The starting design was a 119-residue nanobody directed at the 8-oxo-dGTP pyrophosphatase MutT, a NUDIX family protein from Acidimicrobiales. Every structure and outcome described here was computed, and none was measured.

Target sequence: MTEPNWREATRGLVIDEDDRLLMVKYVFPSGDVRWGTPGGGLDPGEDHIVGLHRELHEELGLTGATIGPHVWDRRHLFPMLTGHDGQRERYFLVRVGHFDPVPAIGWEQMRAEFLHDVRWWTVDELDASPESCIPNRLTTHLRTLLTDGPPPSPIDISD

Starting nanobody: QVQLVESGGGLVQPGGSLRLSCAASGFSITKFWMYWVRQAPGKGPEWLSHMSPDGSLIKYTDSVKGRFTISRDNAKNTLYLQMNSLKPDDTAVYYCVALFEGIPEINYWGQGTQVTVSS

Predicted starting complex, target first:
Amino acid sequence: MTEPNWREATRGLVIDEDDRLLMVKYVFPSGDVRWGTPGGGLDPGEDHIVGLHRELHEELGLTGATIGPHVWDRRHLFPMLTGHDGQRERYFLVRVGHFDPVPAIGWEQMRAEFLHDVRWWTVDELDASPESCIPNRLTTHLRTLLTDGPPPSPIDISD
Amino acid sequence: QVQLVESGGGLVQPGGSLRLSCAASGFSITKFWMYWVRQAPGKGPEWLSHMSPDGSLIKYTDSVKGRFTISRDNAKNTLYLQMNSLKPDDTAVYYCVALFEGIPEINYWGQGTQVTVSS
Repeated sequence: MTEPNWREATRGLVIDEDDRLLMVKYVFPSGDVRWGTPGGGLDPGEDHIVGLHRELHEELGLTGATIGPHVWDRRHLFPMLTGHDGQRERYFLVRVGHFDPVPAIGWEQMRAEFLHDVRWWTVDELDASPESCIPNRLTTHLRTLLTDGPPPSPIDISD
Repeated sequence: QVQLVESGGGLVQPGGSLRLSCAASGFSITKFWMYWVRQAPGKGPEWLSHMSPDGSLIKYTDSVKGRFTISRDNAKNTLYLQMNSLKPDDTAVYYCVALFEGIPEINYWGQGTQVTVSS
């Protein structure tokens, strides 16, 4: 049985004591804008937890956080007609005290990856915002997580 | 400003070879999955090959496996497709496609280059 060749990625739901979610803003040369969660692809030999610590440090300056449970899975096949490959993301709950994020790699390097801002959002702000977020239906899934707590096994939030 | 430009197409006899190039400008391909896709007249797009941003994952559709080789040179911001043992069925417009790492909704297409395999 041939499995798709997945790009493995790791994401953090970084949430402070007031249930604000820390998000990163992508601005692409095409003019597209998207808000997403901090994280990215795994480096060779990394597991998801090691990769997440690296990404949180790079993008937010966050060190020493306890990585909580794996709460969501997201898969997407690339939109070529074959469905041969795609990306799999694991989302981890990361409870922290509120802090002012400062990317450890600096803003020049962040912009080289199309990252232009890092910002705390309340769930209500996200709900009211016309700006596009990744993943789809983020606020719905986030409200469930905050109300019900971590599920006993990761929820598939793929579209 | 964002642009992918394919080159290297042309007319070739069956059994011949061509090397396609795809030069990117206005962005760096280092964080992109890179694809070769072709479209023959009157048909839908056909995925041929792709490569992960770091080059560690490479895949080919069965009809080109063993004949085509994808490669990238991130320093030159360029993707390549070496096509050997060309057949008339390979006649198509060949497109380079870049998908942003982790957000496939962000994708860029080149204008295409014509490959014609004919006696």

Residues are numbered sequentially along each chain, without an antibody numbering scheme. The nanobody's CDR3 loop lay across the target's aromatic Tyr26, Phe28, Phe78 and Phe114, and formed salt bridges with its Arg7 and Arg74. CDR1 reached the target's Glu113, while framework residues rested on the loop around its Met80. Each candidate was built from the best design so far, the baseline, and compared with it.

## Candidate 1: Ile103Val

Ile103, in CDR3, sat against the target's Tyr26, Phe28 and Ile134. With valine there, predicted affinity was higher, and this became the baseline. Valine kept the same partners, so the hydrophobic patch may simply have suited a smaller branched side chain. Elsewhere, the binder's Phe27 met the target's Pro29, and its Val97 left Met80.

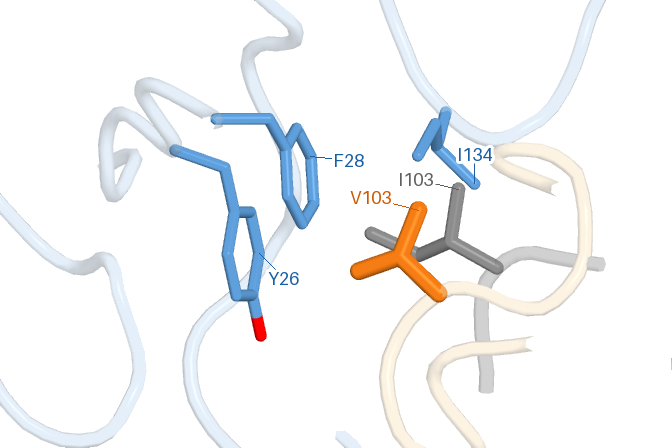
Ile103Val beside target Tyr26, Phe28 and Ile134, with the old side chain gray, the new one orange and target residues blue. The close-ups each come from a single predicted structure, whose polar contacts are dashed; the description keeps to bonds found in a majority of the models.

## Candidate 2: Phe32Leu, His50Val, Tyr108His

Phe32 in CDR1 touched the target's Phe114, His50 in CDR2 now had no consistent partner, and Tyr108 in CDR3 hydrogen-bonded to the target's Ser30. The modelled interaction became much weaker. No reliable pose emerged, and although the altered aromatic contacts were plausible causes, no single substitution could be blamed.

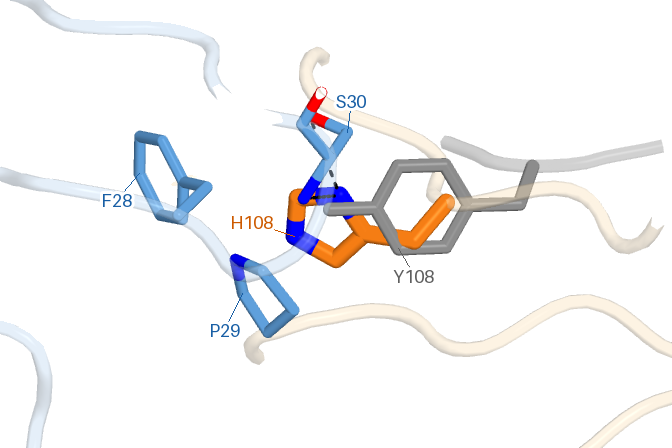
Tyr108His near target Phe28, Pro29 and Ser30.

## Candidate 3: Trp33Asp, Glu101Lys

Trp33 in CDR1 had no stable contact in this baseline, while Glu101 in CDR3 paired with the target's Arg7. The predicted effect was negative, and the binder's placement was uncertain. Lysine may have turned attraction to Arg7 into repulsion, though losing the tryptophan could also have mattered.

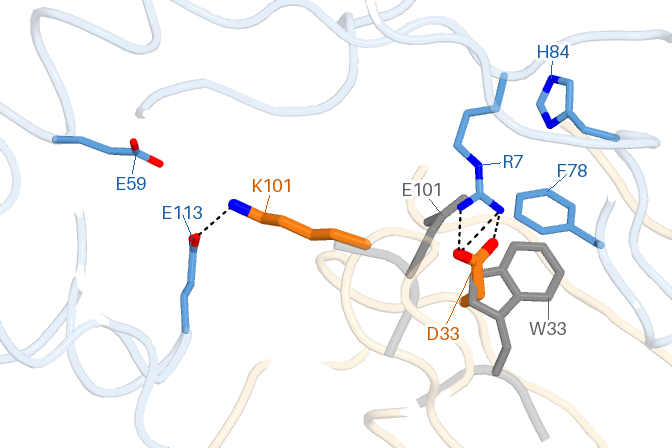
Glu101Lys and Trp33Asp with target Arg7, Glu59, Phe78, His84 and Glu113.

## Candidate 4: Gly26Tyr, Pro104Gln

Gly26 in CDR1 only grazed the target's Pro29, whereas Pro104 in CDR3 lay on its His76 and Phe78. By the model, this candidate was far less likely to bind, and it had no dependable pose. Glycine permits unusual backbone angles and proline restricts them, so either substitution might have reshaped a loop.

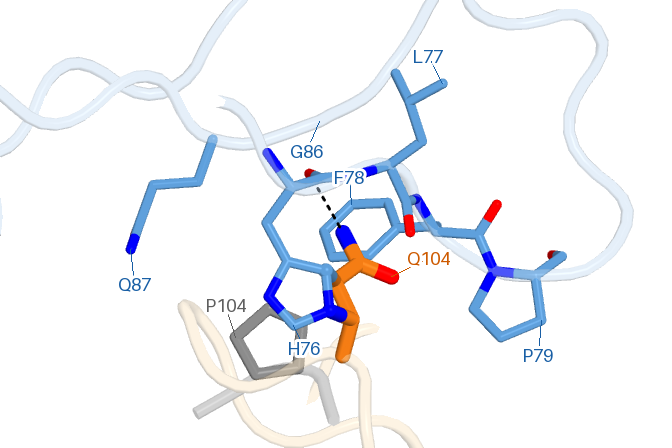
Pro104Gln near target His76, Phe78 and Gln87.

## Candidate 5: Phe100Tyr

Phe100 in CDR3 nestled among the target's Tyr26, Phe28 and Phe114. Adding a hydroxyl left predicted affinity much lower. Without a trustworthy pose, contacts could not explain why so small a change cost so much in this baseline.

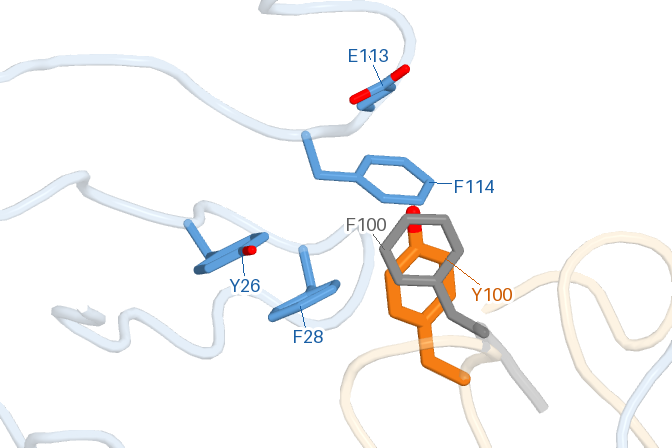
Phe100Tyr among target Tyr26, Phe28, Glu113 and Phe114.

## Candidate 6: Pro53Arg, Phe100Tyr, Gly102Lys

Pro53 in CDR2 had no regular partner, Phe100 occupied the aromatic cluster, and Gly102 in CDR3 brushed the target's Arg7, Arg11 and Gln87. The modelled interaction grew stronger, and all three substitutions were carried forward.

Tyr100 kept its aromatic neighbours and hydrogen-bonded to the side chain and backbone of the target's Glu113, which also paired with the new Arg53. Lys102 formed a salt bridge with the target's Glu59 and a backbone hydrogen bond to its Arg11. Since tyrosine alone had fared badly, the gain probably depended on one or both new positive charges meeting acidic partners.

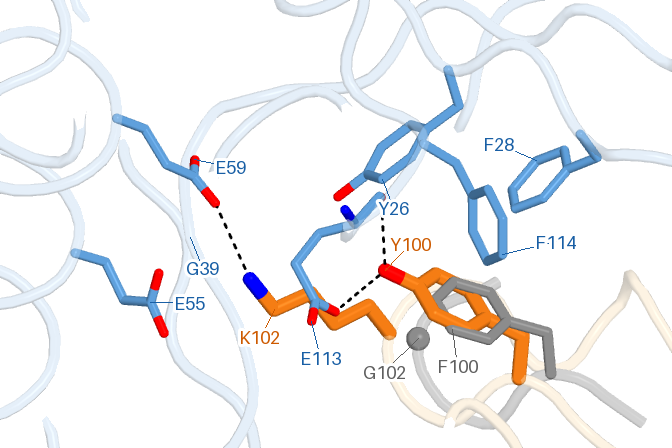
Phe100Tyr and Gly102Lys with target Tyr26, Phe28, Glu55, Glu59, Glu113 and Phe114.

## Candidate 7: Lys31Gln, Leu57Thr

Lys31 in CDR1 paired with the target's Glu113 and touched its Phe114; Leu57 in CDR2 made no lasting contact. The predicted effect was positive, giving a new baseline.

Gln31 stayed on Phe114 and hydrogen-bonded to the backbone of the target's Ala112, while Thr57 remained uninvolved. The binder's Phe32 also reached the target's Pro29, and Lys102 now paired with Glu113. A neutral residue may have eased the crowding of positive charge there, though neither substitution was tested alone.

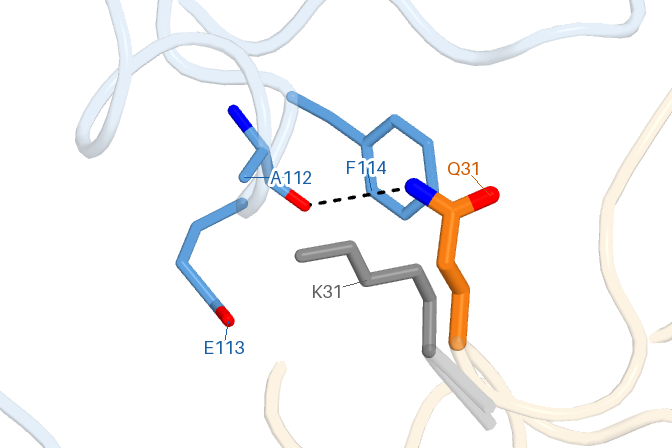
Lys31Gln beside target Ala112, Glu113 and Phe114.

## Candidate 8: Gly26Leu

Gly26 sat at the interface's edge, just within reach of the target's Pro29. Predicted affinity was far lower with leucine. The new side chain gained nothing locally, while the binder's Phe32 left Pro29, Tyr100 lost a hydrogen bond to Glu113, and Lys102 moved to the target's Glu55 and Glu59. These distant shifts suggested that glycine helped set the loop's shape.

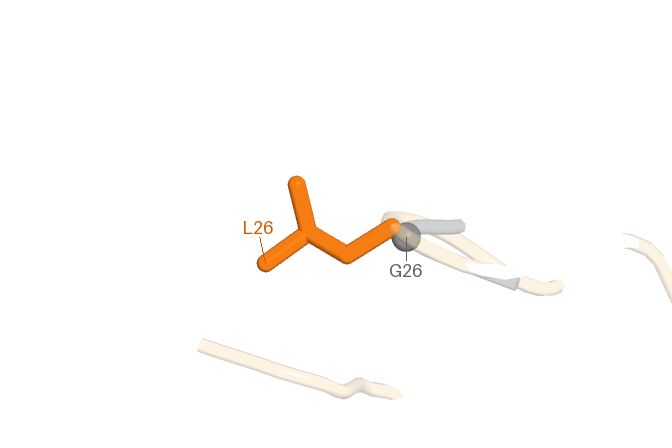
Gly26Leu, with no target residue close enough to be drawn.

## Candidate 9: Arg53His, Tyr100Asn

Arg53 and Tyr100 both engaged the target's Glu113, and Tyr100 also filled the aromatic cluster. The modelled interaction weakened sharply. His53 found no steady partner, Asn100 touched only the target's Phe28, and Lys102 let go of Glu113 too. Shorter, largely neutral side chains apparently could not replace the ring and the charge.

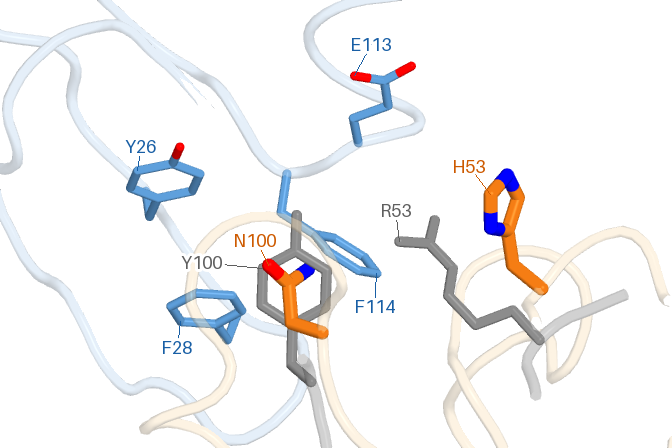
Tyr100Asn and Arg53His with target Tyr26, Phe28, Glu113 and Phe114.

## Candidate 10: Tyr35Arg, Lys102Trp, Pro104Phe

Tyr35 in CDR1 leaned on the target's Leu81, Lys102 paired with its Glu113, and Pro104 covered its His76 and Phe78. The predicted effect was strongly negative. Arg35 merely skimmed the target's Phe78 and Pro79, Trp102 lay against its Arg7, Gly40 and Gly41, and Phe104 kept only His76. The added bulk seemingly did not repay the lost salt bridge and hydrophobic fit.

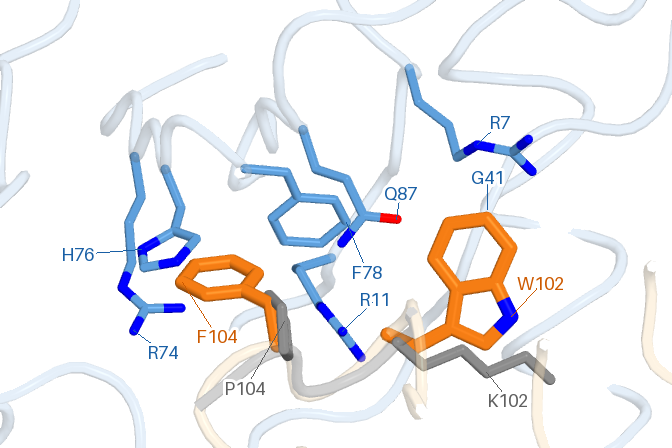
Lys102Trp and Pro104Phe near target Arg7, Gly41, His76 and Phe78.

## Candidate 11: Phe27Ile, Ile106Phe, Tyr108Ser

Phe27 in CDR1 touched the target's Pro29, Ile106 in CDR3 its Phe28 and Asp32, and Tyr108 its Ser30. The model made binding much less likely and settled on no clear pose. All three substitutions altered side chains gripping the same target loop region, which may have spoiled the fit.

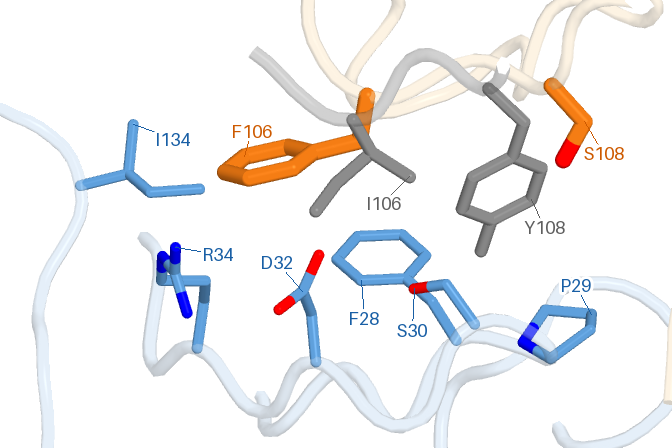
Ile106Phe and Tyr108Ser near target Phe28, Pro29, Ser30 and Asp32.

## Candidate 12: Phe32Ala, Leu99Phe, Tyr100Phe

Phe32 spanned the target's Pro29 and Phe114, Leu99 in CDR3 met its Phe78, and Tyr100 hydrogen-bonded to its Glu113. Predicted affinity ended up much lower, with the pose unresolved. Losing Phe32's ring or Tyr100's hydroxyl could have been responsible, as could crowding at position 99.

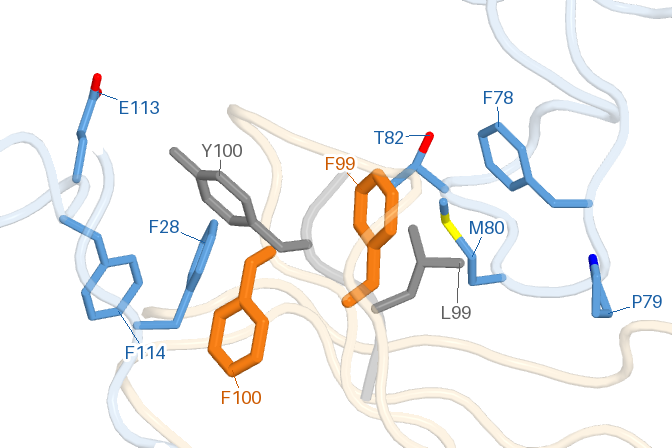
Tyr100Phe and Leu99Phe near target Phe28, Phe78, Glu113 and Phe114.

## Candidate 13: Phe27Tyr, Gln31Arg, Ile106Ser

Phe27 rested on the target's Pro29, Gln31 bonded to its Ala112 backbone, and Ile106 lay on its Phe28 and Asp32. A much weaker modelled interaction followed, without a convincing pose. Serine offered little hydrophobic surface and arginine returned positive charge to position 31, either of which might have hurt.

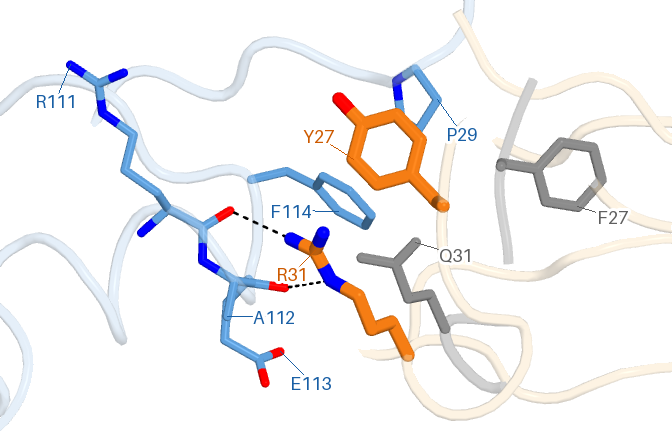
Gln31Arg and Phe27Tyr near target Pro29, Ala112, Glu113 and Phe114.

## Candidate 14: Gln31Lys, Glu105Asp

Gln31 contacted the target's Ala112 and Phe114, and Glu105 in CDR3 formed a salt bridge with its Arg74. This pair was less likely to bind, by the model. Lys31 regained the target's Glu113 while Lys102 shifted to Glu55 and Glu59, hinting that the lysines competed. Asp105 hardly reached Arg74, probably because aspartate is a carbon shorter.

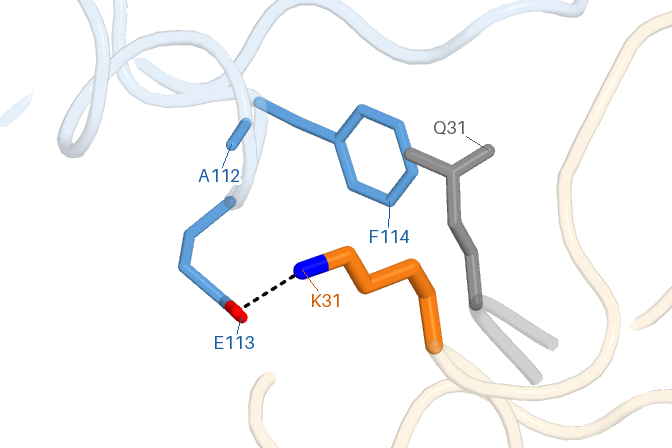
Gln31Lys beside target Ala112, Glu113 and Phe114.

## Candidate 15: Phe32Arg, Trp33Phe, Pro104Val

Phe32 touched the target's Pro29 and Phe114, Trp33 had no firm partner, and Pro104 sat on the target's His76 and Phe78. The predicted effect was large and negative, and no pose could be trusted. A charge between nonpolar neighbours, or a looser CDR3, might have been the cause.

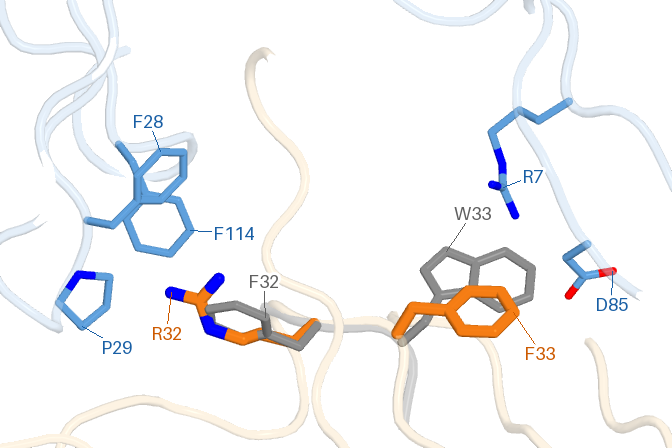
Phe32Arg and Trp33Phe, laid onto the earlier design's pose, with target Arg7, Phe28, Pro29, Asp85 and Phe114.

## Candidate 16: Tyr35Met, Val103Ile, Tyr108Val

Tyr35 met the target's Leu81, Val103 its Tyr26, Phe28 and Ile134, and Tyr108 its Ser30. Predicted affinity was considerably lower. Met35 retained Leu81, but Ile103 lost Phe28 and Val108 lost Ser30. The binder's Tyr100 and Lys102 also gave up bonds to the target's Glu113, suggesting that CDR3 had shifted.

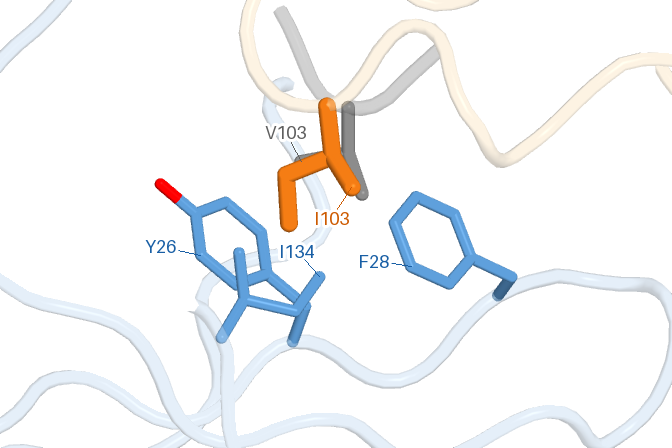
Val103Ile beside target Tyr26, Phe28 and Ile134.

## Candidate 17: Tyr100Arg, Ile106Ser, Tyr108Phe

Tyr100 joined the target's aromatic cluster to its Glu113, Ile106 touched its Phe28 and Asp32, and Tyr108 bonded to its Ser30. The modelled interaction was far weaker, and the placement doubtful. An aromatic ring, a hydrophobic side chain and a hydroxyl went together, so their costs could not be separated.

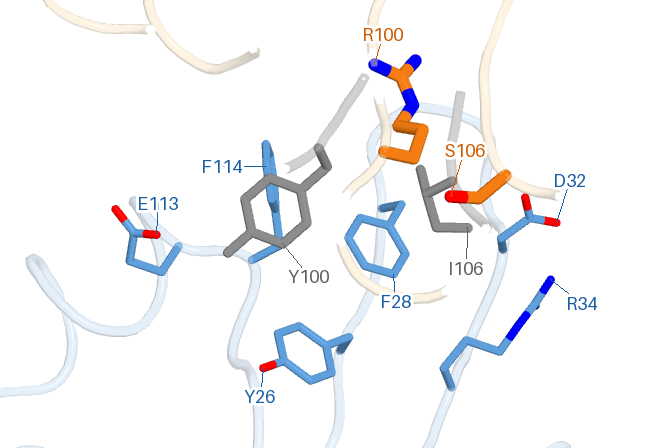
Tyr100Arg and Ile106Ser, laid onto the earlier design's pose, near target Tyr26, Phe28, Asp32 and Glu113.

## What this target wants

The best design was candidate 7, carrying Lys31Gln, Pro53Arg, Leu57Thr, Phe100Tyr, Gly102Lys and Ile103Val. Its predicted affinity was much higher than the starting design's, with moderate confidence in the modelled interface.

Final nanobody: QVQLVESGGGLVQPGGSLRLSCAASGFSITQFWMYWVRQAPGKGPEWLSHMSRDGSTIKYTDSVKGRFTISRDNAKNTLYLQMNSLKPDDTAVYYCVALYEKVPEINYWGQGTQVTVSS

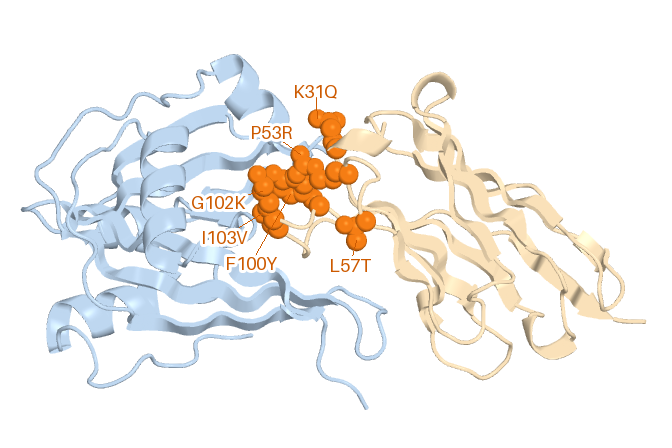
The final complex, with the target pale blue, the binder pale orange and the side chains that differ from the start as orange spheres.

The predictions favored nonpolar cover for the target's Tyr26, Phe28, Pro29 and Phe114, supplied by the binder's Phe27, Phe32, Tyr100, Ile106 and a compact Val103. Leu99 and Pro104 did the same for the target's Phe78.

Around that core, they favored matched polar partners. The target's Glu113 took the binder's Arg53, Lys102 and Tyr100, with neutral Gln31 alongside; the tyrosine succeeded only in designs that also had those two charges. The binder's Glu101 and Glu105 suited the target's Arg7 and Arg74, and Tyr108 offered a hydroxyl to its Ser30.

The predictions argued against bulk at the binder's Gly26 and against introducing Tyr100 alone. Less certainly, because the substitutions came in groups, they disfavored replacing Pro104, stripping aromatic contacts, reversing Glu101's charge, shortening Glu105 or putting a positive charge back at position 31.